Biochemist: The target is a small CPxCG-related zinc finger protein from Halobacteria, possibly just one domain: MVERTYRCSNCLDNTVSRGFDVSHLSVTCGDCGEFARFVNDDVFEQYRAFEEAPPDHLEWDRLDRAEKFMISDQVVREGRSIEDFEITEA

The starting binder is a nanobody, numbered sequentially rather than by an antibody scheme: EVQLVESGGGLVQPGGSLRLSCAASGFTISSYGMSWVRQAPGKGLEWIGRINTEGEILYNPSLQSLVTISRDNSKNTLYLQMNSLRAEDTATYYCARDDPKGNEFDYWGQGTTVTVSS

Folding the sequences together gives this model.
């Protein structure tokens, strides 16, 4: 049985462990009280890596956290290259 | 009361185009992130793209060449333009209200079904 750690995307502090391996789960966070996505720690670590070394072409600092997690999830779990992403105007 | 109502689905032949609409009421769509998500029969949810409060769009790269998201703030309506449709694009398409901090979608539409078939 392989345990995976999932981290609250809202407060970034609380974690839970589960015996399955998915990108996220949804649960009410015991710390912040929000019904939040708890992202797999591999997604969170990718998010942290981008926070420390932002991709040049995306204006990373202007993205909201939900966008940052979406990109991080696609990169680490779907094998996408960060170069495949772009932000467009509506 | 917050409501999201998708429309514009139907039967279309491969290679065809279709524009879906998501009419919002009870809130101003430009004040929230909004996403399109789809679910093919017997499959999980697949995120299509998201438009943020600033009007910037992030697409799933696997779908980016096939879809265009737009928003008409005067009509409080979100759109999904789909082109060059394939059988694998057969799905129920949902719009959802999103949260910038990564909370779950708090409101979803009922969905509109697109069937791509000869």
């Amino acid at each position: 049985m392989v345990e995976r750690t999932y981290r609250c995307s809202n407060c970034l502090d609380n974690t839970v462990s589960r015996g399955f391996d998915v990108s996220h789960l949804s649960v009410t966070c015991g710390d912040c009280g929000e019904f939040a996505r708890f992202v797999n720690d591999d997604v969170f670590e990718q998010y942290r890596a981008f926070e420390e070394a932002p991709p040049d072409h995306l204006e990373w600092d202007r993205l909201d956290r939900a966008e940052k997690f979406m990109i991080s999830d696609q990169v680490v779990r779907e094998g996408r290259s960060i170069e495949d992403f772009e932000i467009t105007e509506a | 009361e917050v409501q999201l109502v998708e429309s514009g689905g139907g039967l279309v032949q491969p290679g065809g185009s279709l524009r879906l609409s998501c009419a919002a009421s009870g809130f101003t769509i430009s004040s929230y992130g909004m996403s399109w998500v789809r679910q093919a029969p017997g499959k999980g949810l697949e995120w299509i793209g998201r438009i943020n409060t600033e009007g910037e769009i992030l697409y799933n790269p696997s779908l980016q060449s096939l879809v265009t998201i737009s928003r008409d703030n005067s009509k409080n309506t979100l759109y999904l333009q789909m082109n060059s449709l394939r059988a694998e694009d057969t799905a129920t398409y949902y719009c959802a209200r999103d949260d910038p901090k990564g909370n779950e979608f708090d409101y979803w539409g009922q969905g509109t079904t697109v069937t791509v078939s000869s």

Where does it sit?

Structural biologist: Its CDR2 and nearby framework meet the target's helix around Glu67 and its C-terminal tail, while CDR3 reaches the strand around target Arg37. Every structure and binding effect here is computed, not measured.

Biochemist: Each step is compared with the baseline, the best design so far. Does the binder mutation R50K leave the target bound more firmly?

Structural biologist: No, less firmly, as modelled. Arg50 forms salt bridges with target Asp64 and Glu67. Lysine yields no reliable pose, perhaps because its single amine cannot span both acids.

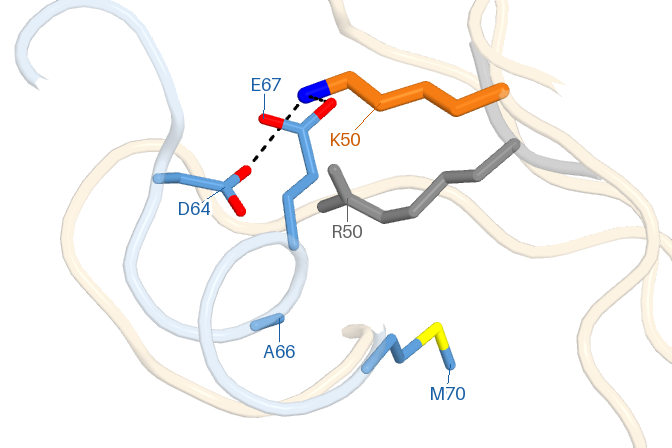
R50K beside target Asp64, Glu67 and Met70, with the old side chain gray, the new one orange and target residues blue. In every panel, a dashed line is a polar contact in that particular model; the text follows the consensus of the predictions, so the two can differ.

Biochemist: Does D99T raise, lower or preserve binding?

Structural biologist: It raises predicted binding greatly and becomes the baseline. Asp99 only grazes target Ala66, and Thr99 only grazes target Phe35, so direct contacts explain little. Shedding a charge near an acidic target may help. Elsewhere, binder Ser62 gains a hydrogen bond to target Arg80, and binder Lys101 settles against target Glu34.

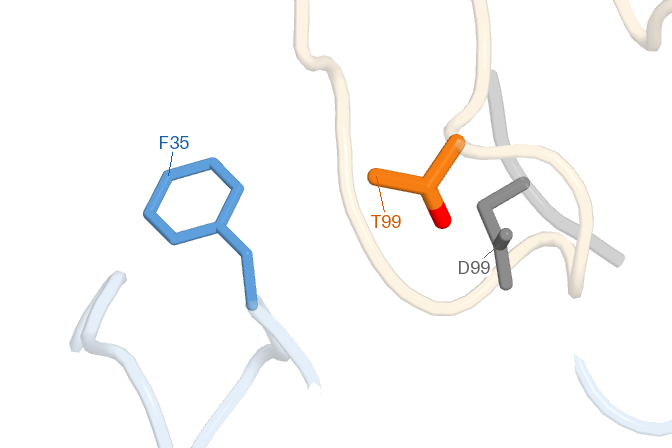
D99T near target Phe35, with the old binder overlaid on the new pose.

Biochemist: Is binding enhanced by N103T?

Structural biologist: Yes, enhanced in the prediction, and it is kept. Like asparagine, Thr103 contacts target Asn10, Glu34, Ala36 and Arg37, but it adds a hydrogen bond to the backbone of target Phe35. Its short reach seems to suit this strand.

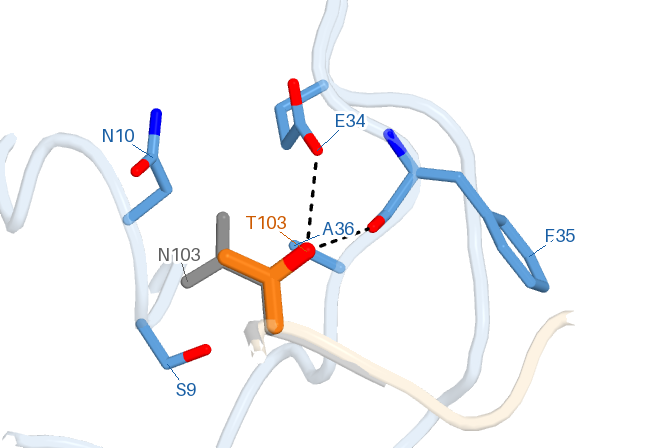
N103T among target Asn10, Glu34, Phe35 and Ala36.

Biochemist: Is E104K likely to strengthen binding?

Structural biologist: No, it is expected to weaken it greatly, and no dependable pose emerges. Glu104 hydrogen-bonds to target Ser26 and pairs with target Arg37, which would presumably repel lysine.

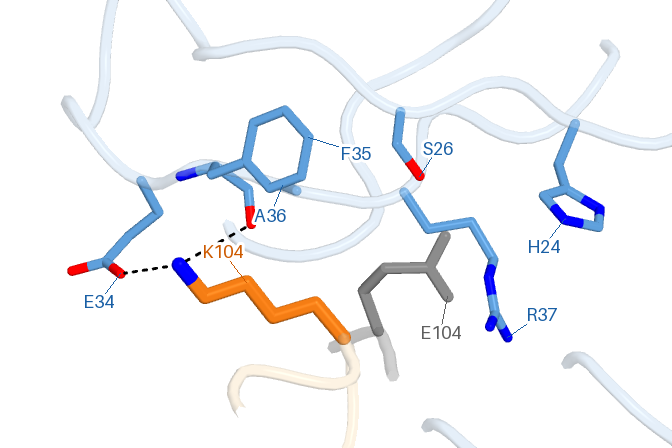
E104K beside target Ser26, Phe35 and Arg37.

Biochemist: I'm curious whether E56S with E104A holds the target more firmly.

Structural biologist: Yes, more firmly by computation, and both join the baseline. Glu56 sits near the like-charged target Glu67, whereas Ser56 hydrogen-bonds to target Glu89. Ala104 gives up the salt bridge but still rests on target Phe35 and Ala36. Relieved repulsion is plausible, though neither mutation can be credited alone.

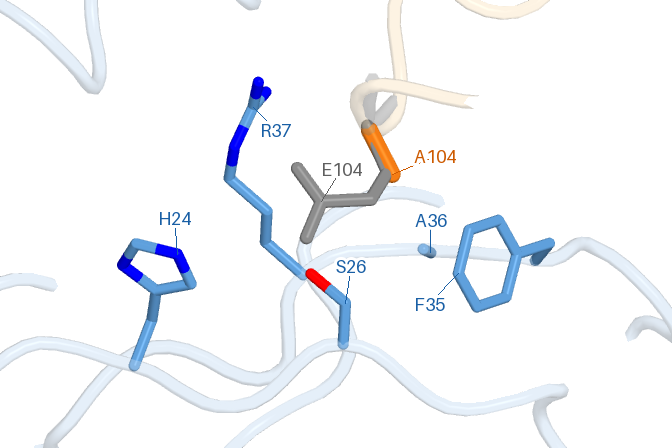
E104A beside target Phe35, Ala36 and Arg37.

Biochemist: Does I57V raise, lower or preserve binding?

Structural biologist: It roughly preserves predicted binding, so the baseline stands. Either residue touches target Ala90 and pairs with target Thr88 through the backbone, which needs no particular side chain.

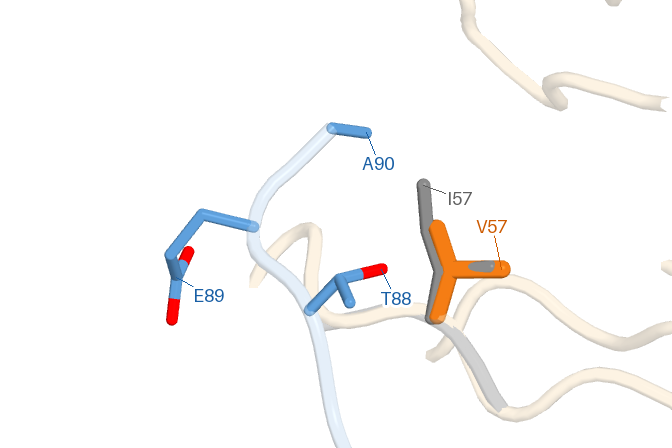
I57V alongside target Thr88, Glu89 and Ala90.

Biochemist: Does N52Y enhance binding?

Structural biologist: No, modelled binding is sharply diminished. Asn52 hydrogen-bonds to target Glu67. An aromatic ring may not fit there, but there is no trustworthy pose to confirm that.

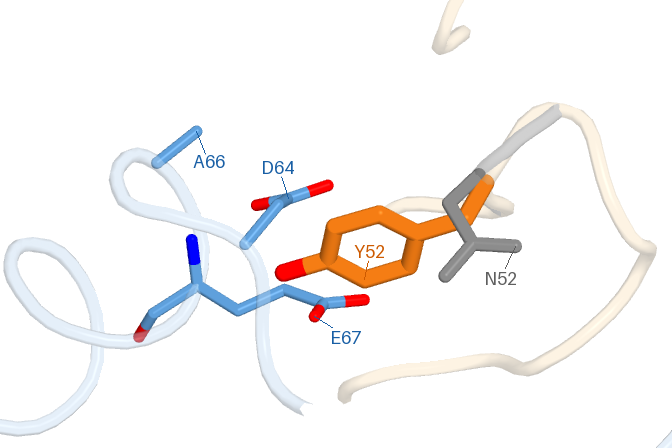
N52Y overlaid on the earlier pose, near target Asp64, Ala66 and Glu67.

Biochemist: Is L58Y likely to strengthen binding?

Structural biologist: No, the prediction is far weaker, without a convincing pose. Leu58 nestles among target Glu67, Ile71 and Ile87, a largely nonpolar space probably too tight for tyrosine.

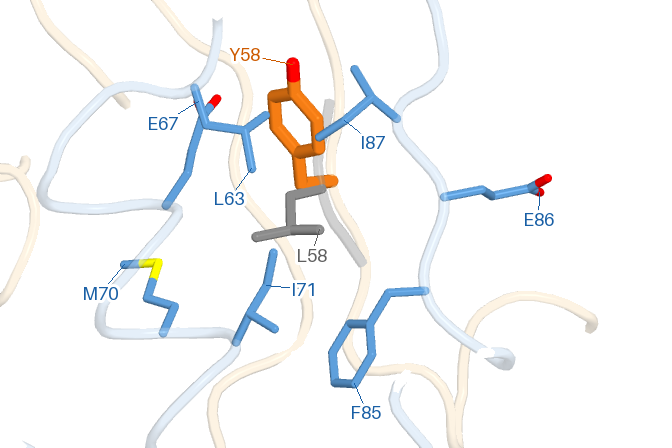
L58Y overlaid on the earlier pose, among target Glu67, Ile71 and Ile87.

Biochemist: On the present baseline, does R50K give a firmer hold?

Structural biologist: No, a far looser one, as computed. Lys50 keeps the salt bridge to target Asp64 but merely leans on target Glu67, which also loses its hydrogen bond from binder Asn52. Arginine's broad guanidinium group appears to organize this network.

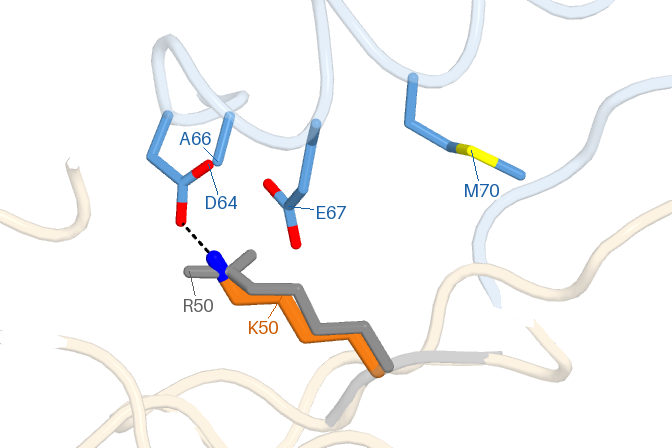
R50K near target Asp64, Glu67 and Met70.

Biochemist: Tell me whether S35W raises, lowers or preserves binding.

Structural biologist: It lowers predicted binding steeply. Binder Ser35 hardly reaches target Met70; tryptophan presses against it, while binder Arg50 loses its contact with that methionine. The added bulk may disturb existing packing.

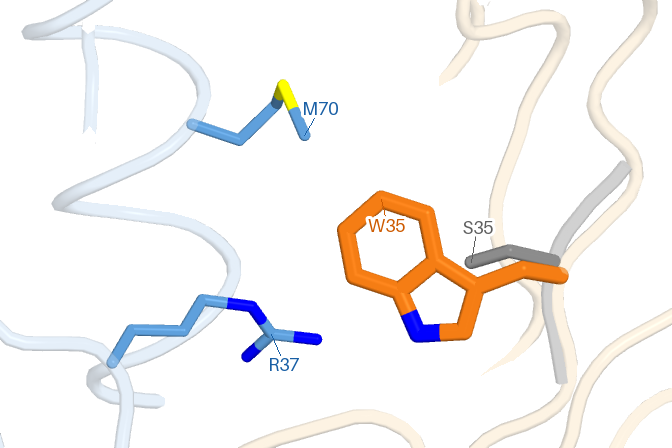
S35W near target Arg37 and Met70.

Biochemist: Is binding enhanced by L58I?

Structural biologist: No, it is essentially unaltered in the model, so leucine stays. Isoleucine retains the contacts with target Glu67, Ile71 and Ile87 and adds target Leu63. An aliphatic side chain of equal size apparently serves equally well.

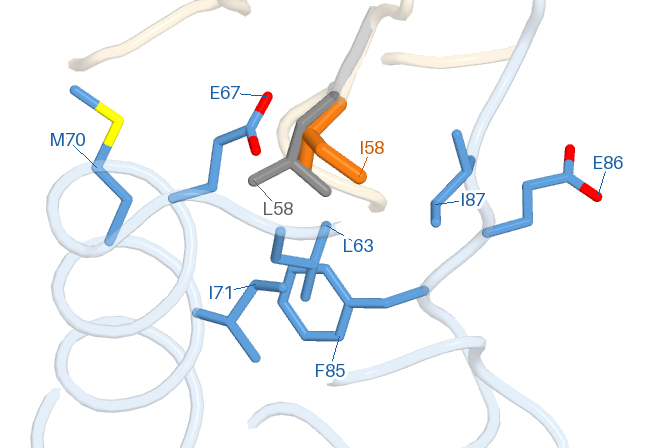
L58I among target Leu63, Glu67, Ile71 and Ile87.

Biochemist: Is G55A with I57V likely to strengthen binding?

Structural biologist: No, the pair is predicted to be neutral and is not kept. Their backbone hydrogen bonds to target Ala90 and Thr88 persist, suggesting room for small side-chain changes.

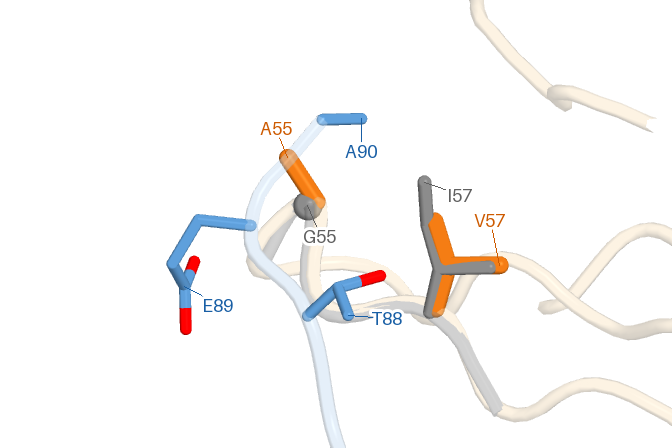
G55A and I57V alongside target Thr88, Glu89 and Ala90.

Biochemist: Do E54Y and T99V together grip the target more firmly?

Structural biologist: No, far less firmly, as modelled. Glu54 skims target Glu89, whereas Tyr54 lies against target Arg62. Val99 lacks even threonine's faint contact with target Phe35. Binder Arg50 and Leu58 also lose target Met70 and Ile87, respectively, hinting at a shifted fit. Either mutation could be responsible.

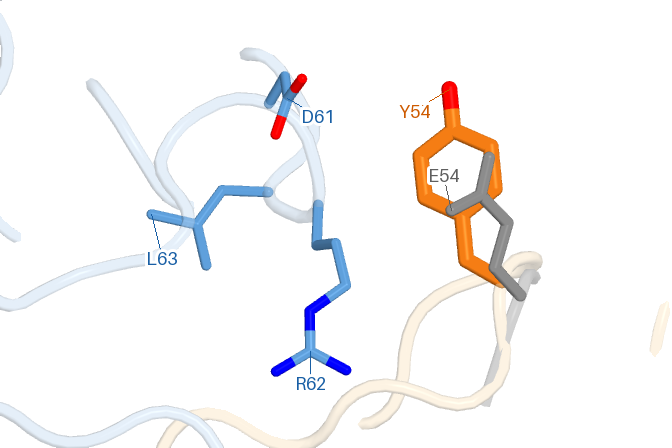
E54Y near target Asp61, Arg62 and Leu63, with the old binder overlaid on the new pose.

Biochemist: Does N52G raise, lower or preserve binding?

Structural biologist: It lowers computed binding greatly. Glycine cannot supply the side-chain hydrogen bond to target Glu67, and binder Ser56 loses its bond to target Glu89. With tyrosine also unfavorable, position 52 seems to need both modest size and a polar group.

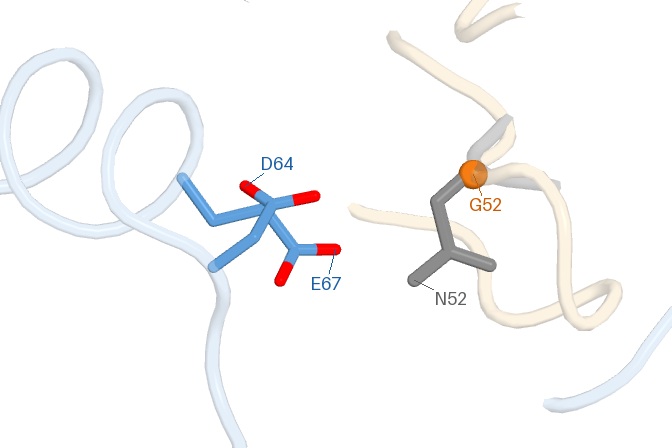
N52G near target Asp64 and Glu67.

Biochemist: Is binding enhanced by K101R?

Structural biologist: No, the prediction is essentially unaltered, and lysine stays. Both form a salt bridge with target Glu34. Arginine's extra hydrogen bond to target Asn10 brings no evident benefit.

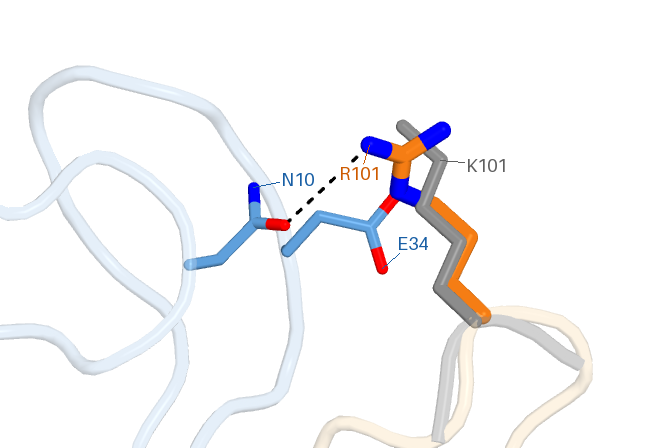
K101R beside target Asn10 and Glu34.

Biochemist: Is I57Q likely to strengthen binding?

Structural biologist: No, it is expected to be neutral, leaving the baseline unchanged. Gln57 keeps the backbone pairing with target Thr88 and rests on that residue instead of target Ala90. Binder Gly55 loses its bond to Ala90 at little apparent cost.

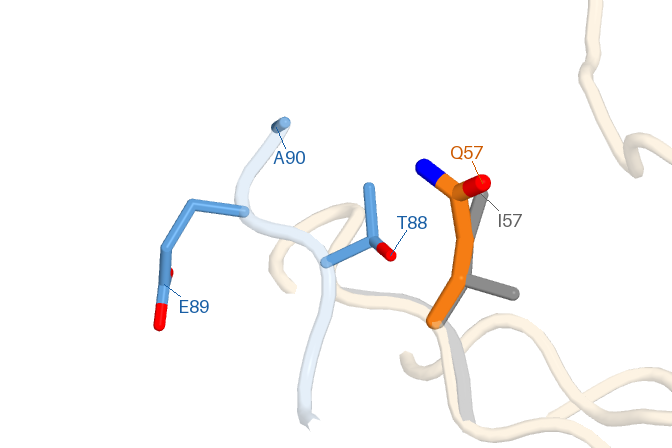
I57Q alongside target Thr88, Glu89 and Ala90.

Biochemist: Does N52S with S56V leave the target more firmly bound?

Structural biologist: No, less firmly in the prediction. Ser52 scarcely reaches target Glu67, and Val56 trades the hydrogen bond to target Glu89 for packing against target Arg62 and Ile87. The lost polar bonds probably matter, but this step cannot separate them.

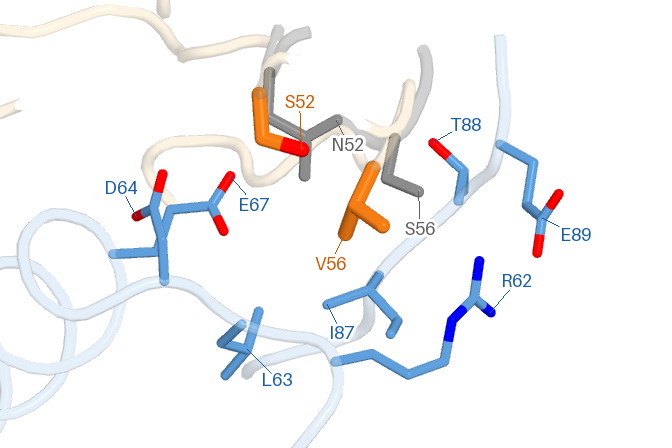
N52S and S56V near target Arg62, Glu67, Ile87 and Glu89.

Biochemist: Does I57A with L58Y raise, lower or preserve binding?

Structural biologist: It lowers predicted binding severely. No credible pose shows what becomes of the contacts with the target's helix and tail. Tyrosine is the likelier cause, since L58Y alone is very damaging and position 57 tolerates other substitutions.

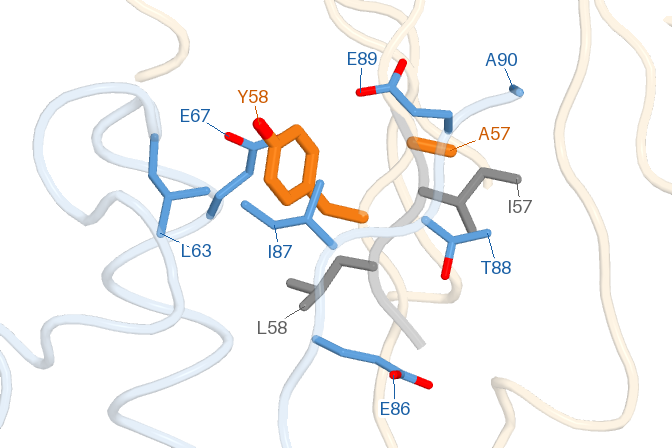
I57A and L58Y near target Glu67, Ile87, Thr88 and Ala90.

Biochemist: Which design is best overall?

Structural biologist: The one carrying E56S, D99T, N103T and E104A, predicted to bind far better than the start, with a confidently modelled interface: EVQLVESGGGLVQPGGSLRLSCAASGFTISSYGMSWVRQAPGKGLEWIGRINTEGSILYNPSLQSLVTISRDNSKNTLYLQMNSLRAEDTATYYCARDTPKGTAFDYWGQGTTVTVSS

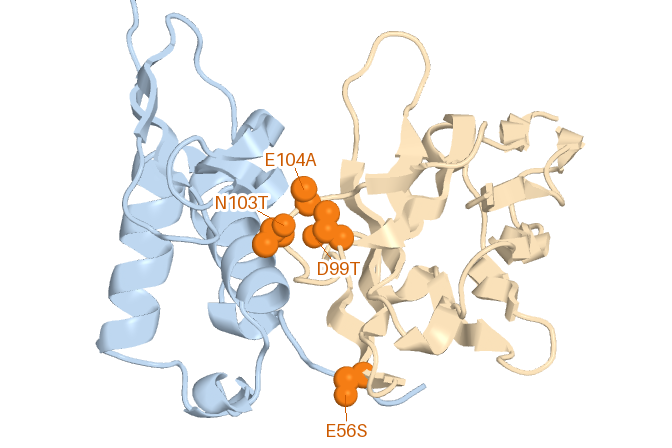
The final complex, with the target pale blue, the binder pale orange and side chains differing from the start as orange spheres.

Biochemist: What does this target want from a binder?

Structural biologist: Against the target's helix region, the predictions favor binder Arg50 bridging Asp64 and Glu67, binder Asn52 bonding to Glu67, and leucine or isoleucine at 58 beside Ile71 and Ile87. Position 57 pairs with the target's tail through its backbone and accepts several side chains. Framework Trp47, Pro61 and Gln64 also make contacts but are untested.

In CDR3, they favor threonine at 99 and 103, with lysine or arginine at 101 facing target Glu34. Serine at 56 and alanine at 104 are favored together over the glutamates. They disfavor lysine at 50 or 104, glycine at 52, Tyr54 combined with Val99, and bulky aromatics at binder positions 35, 52 and 58.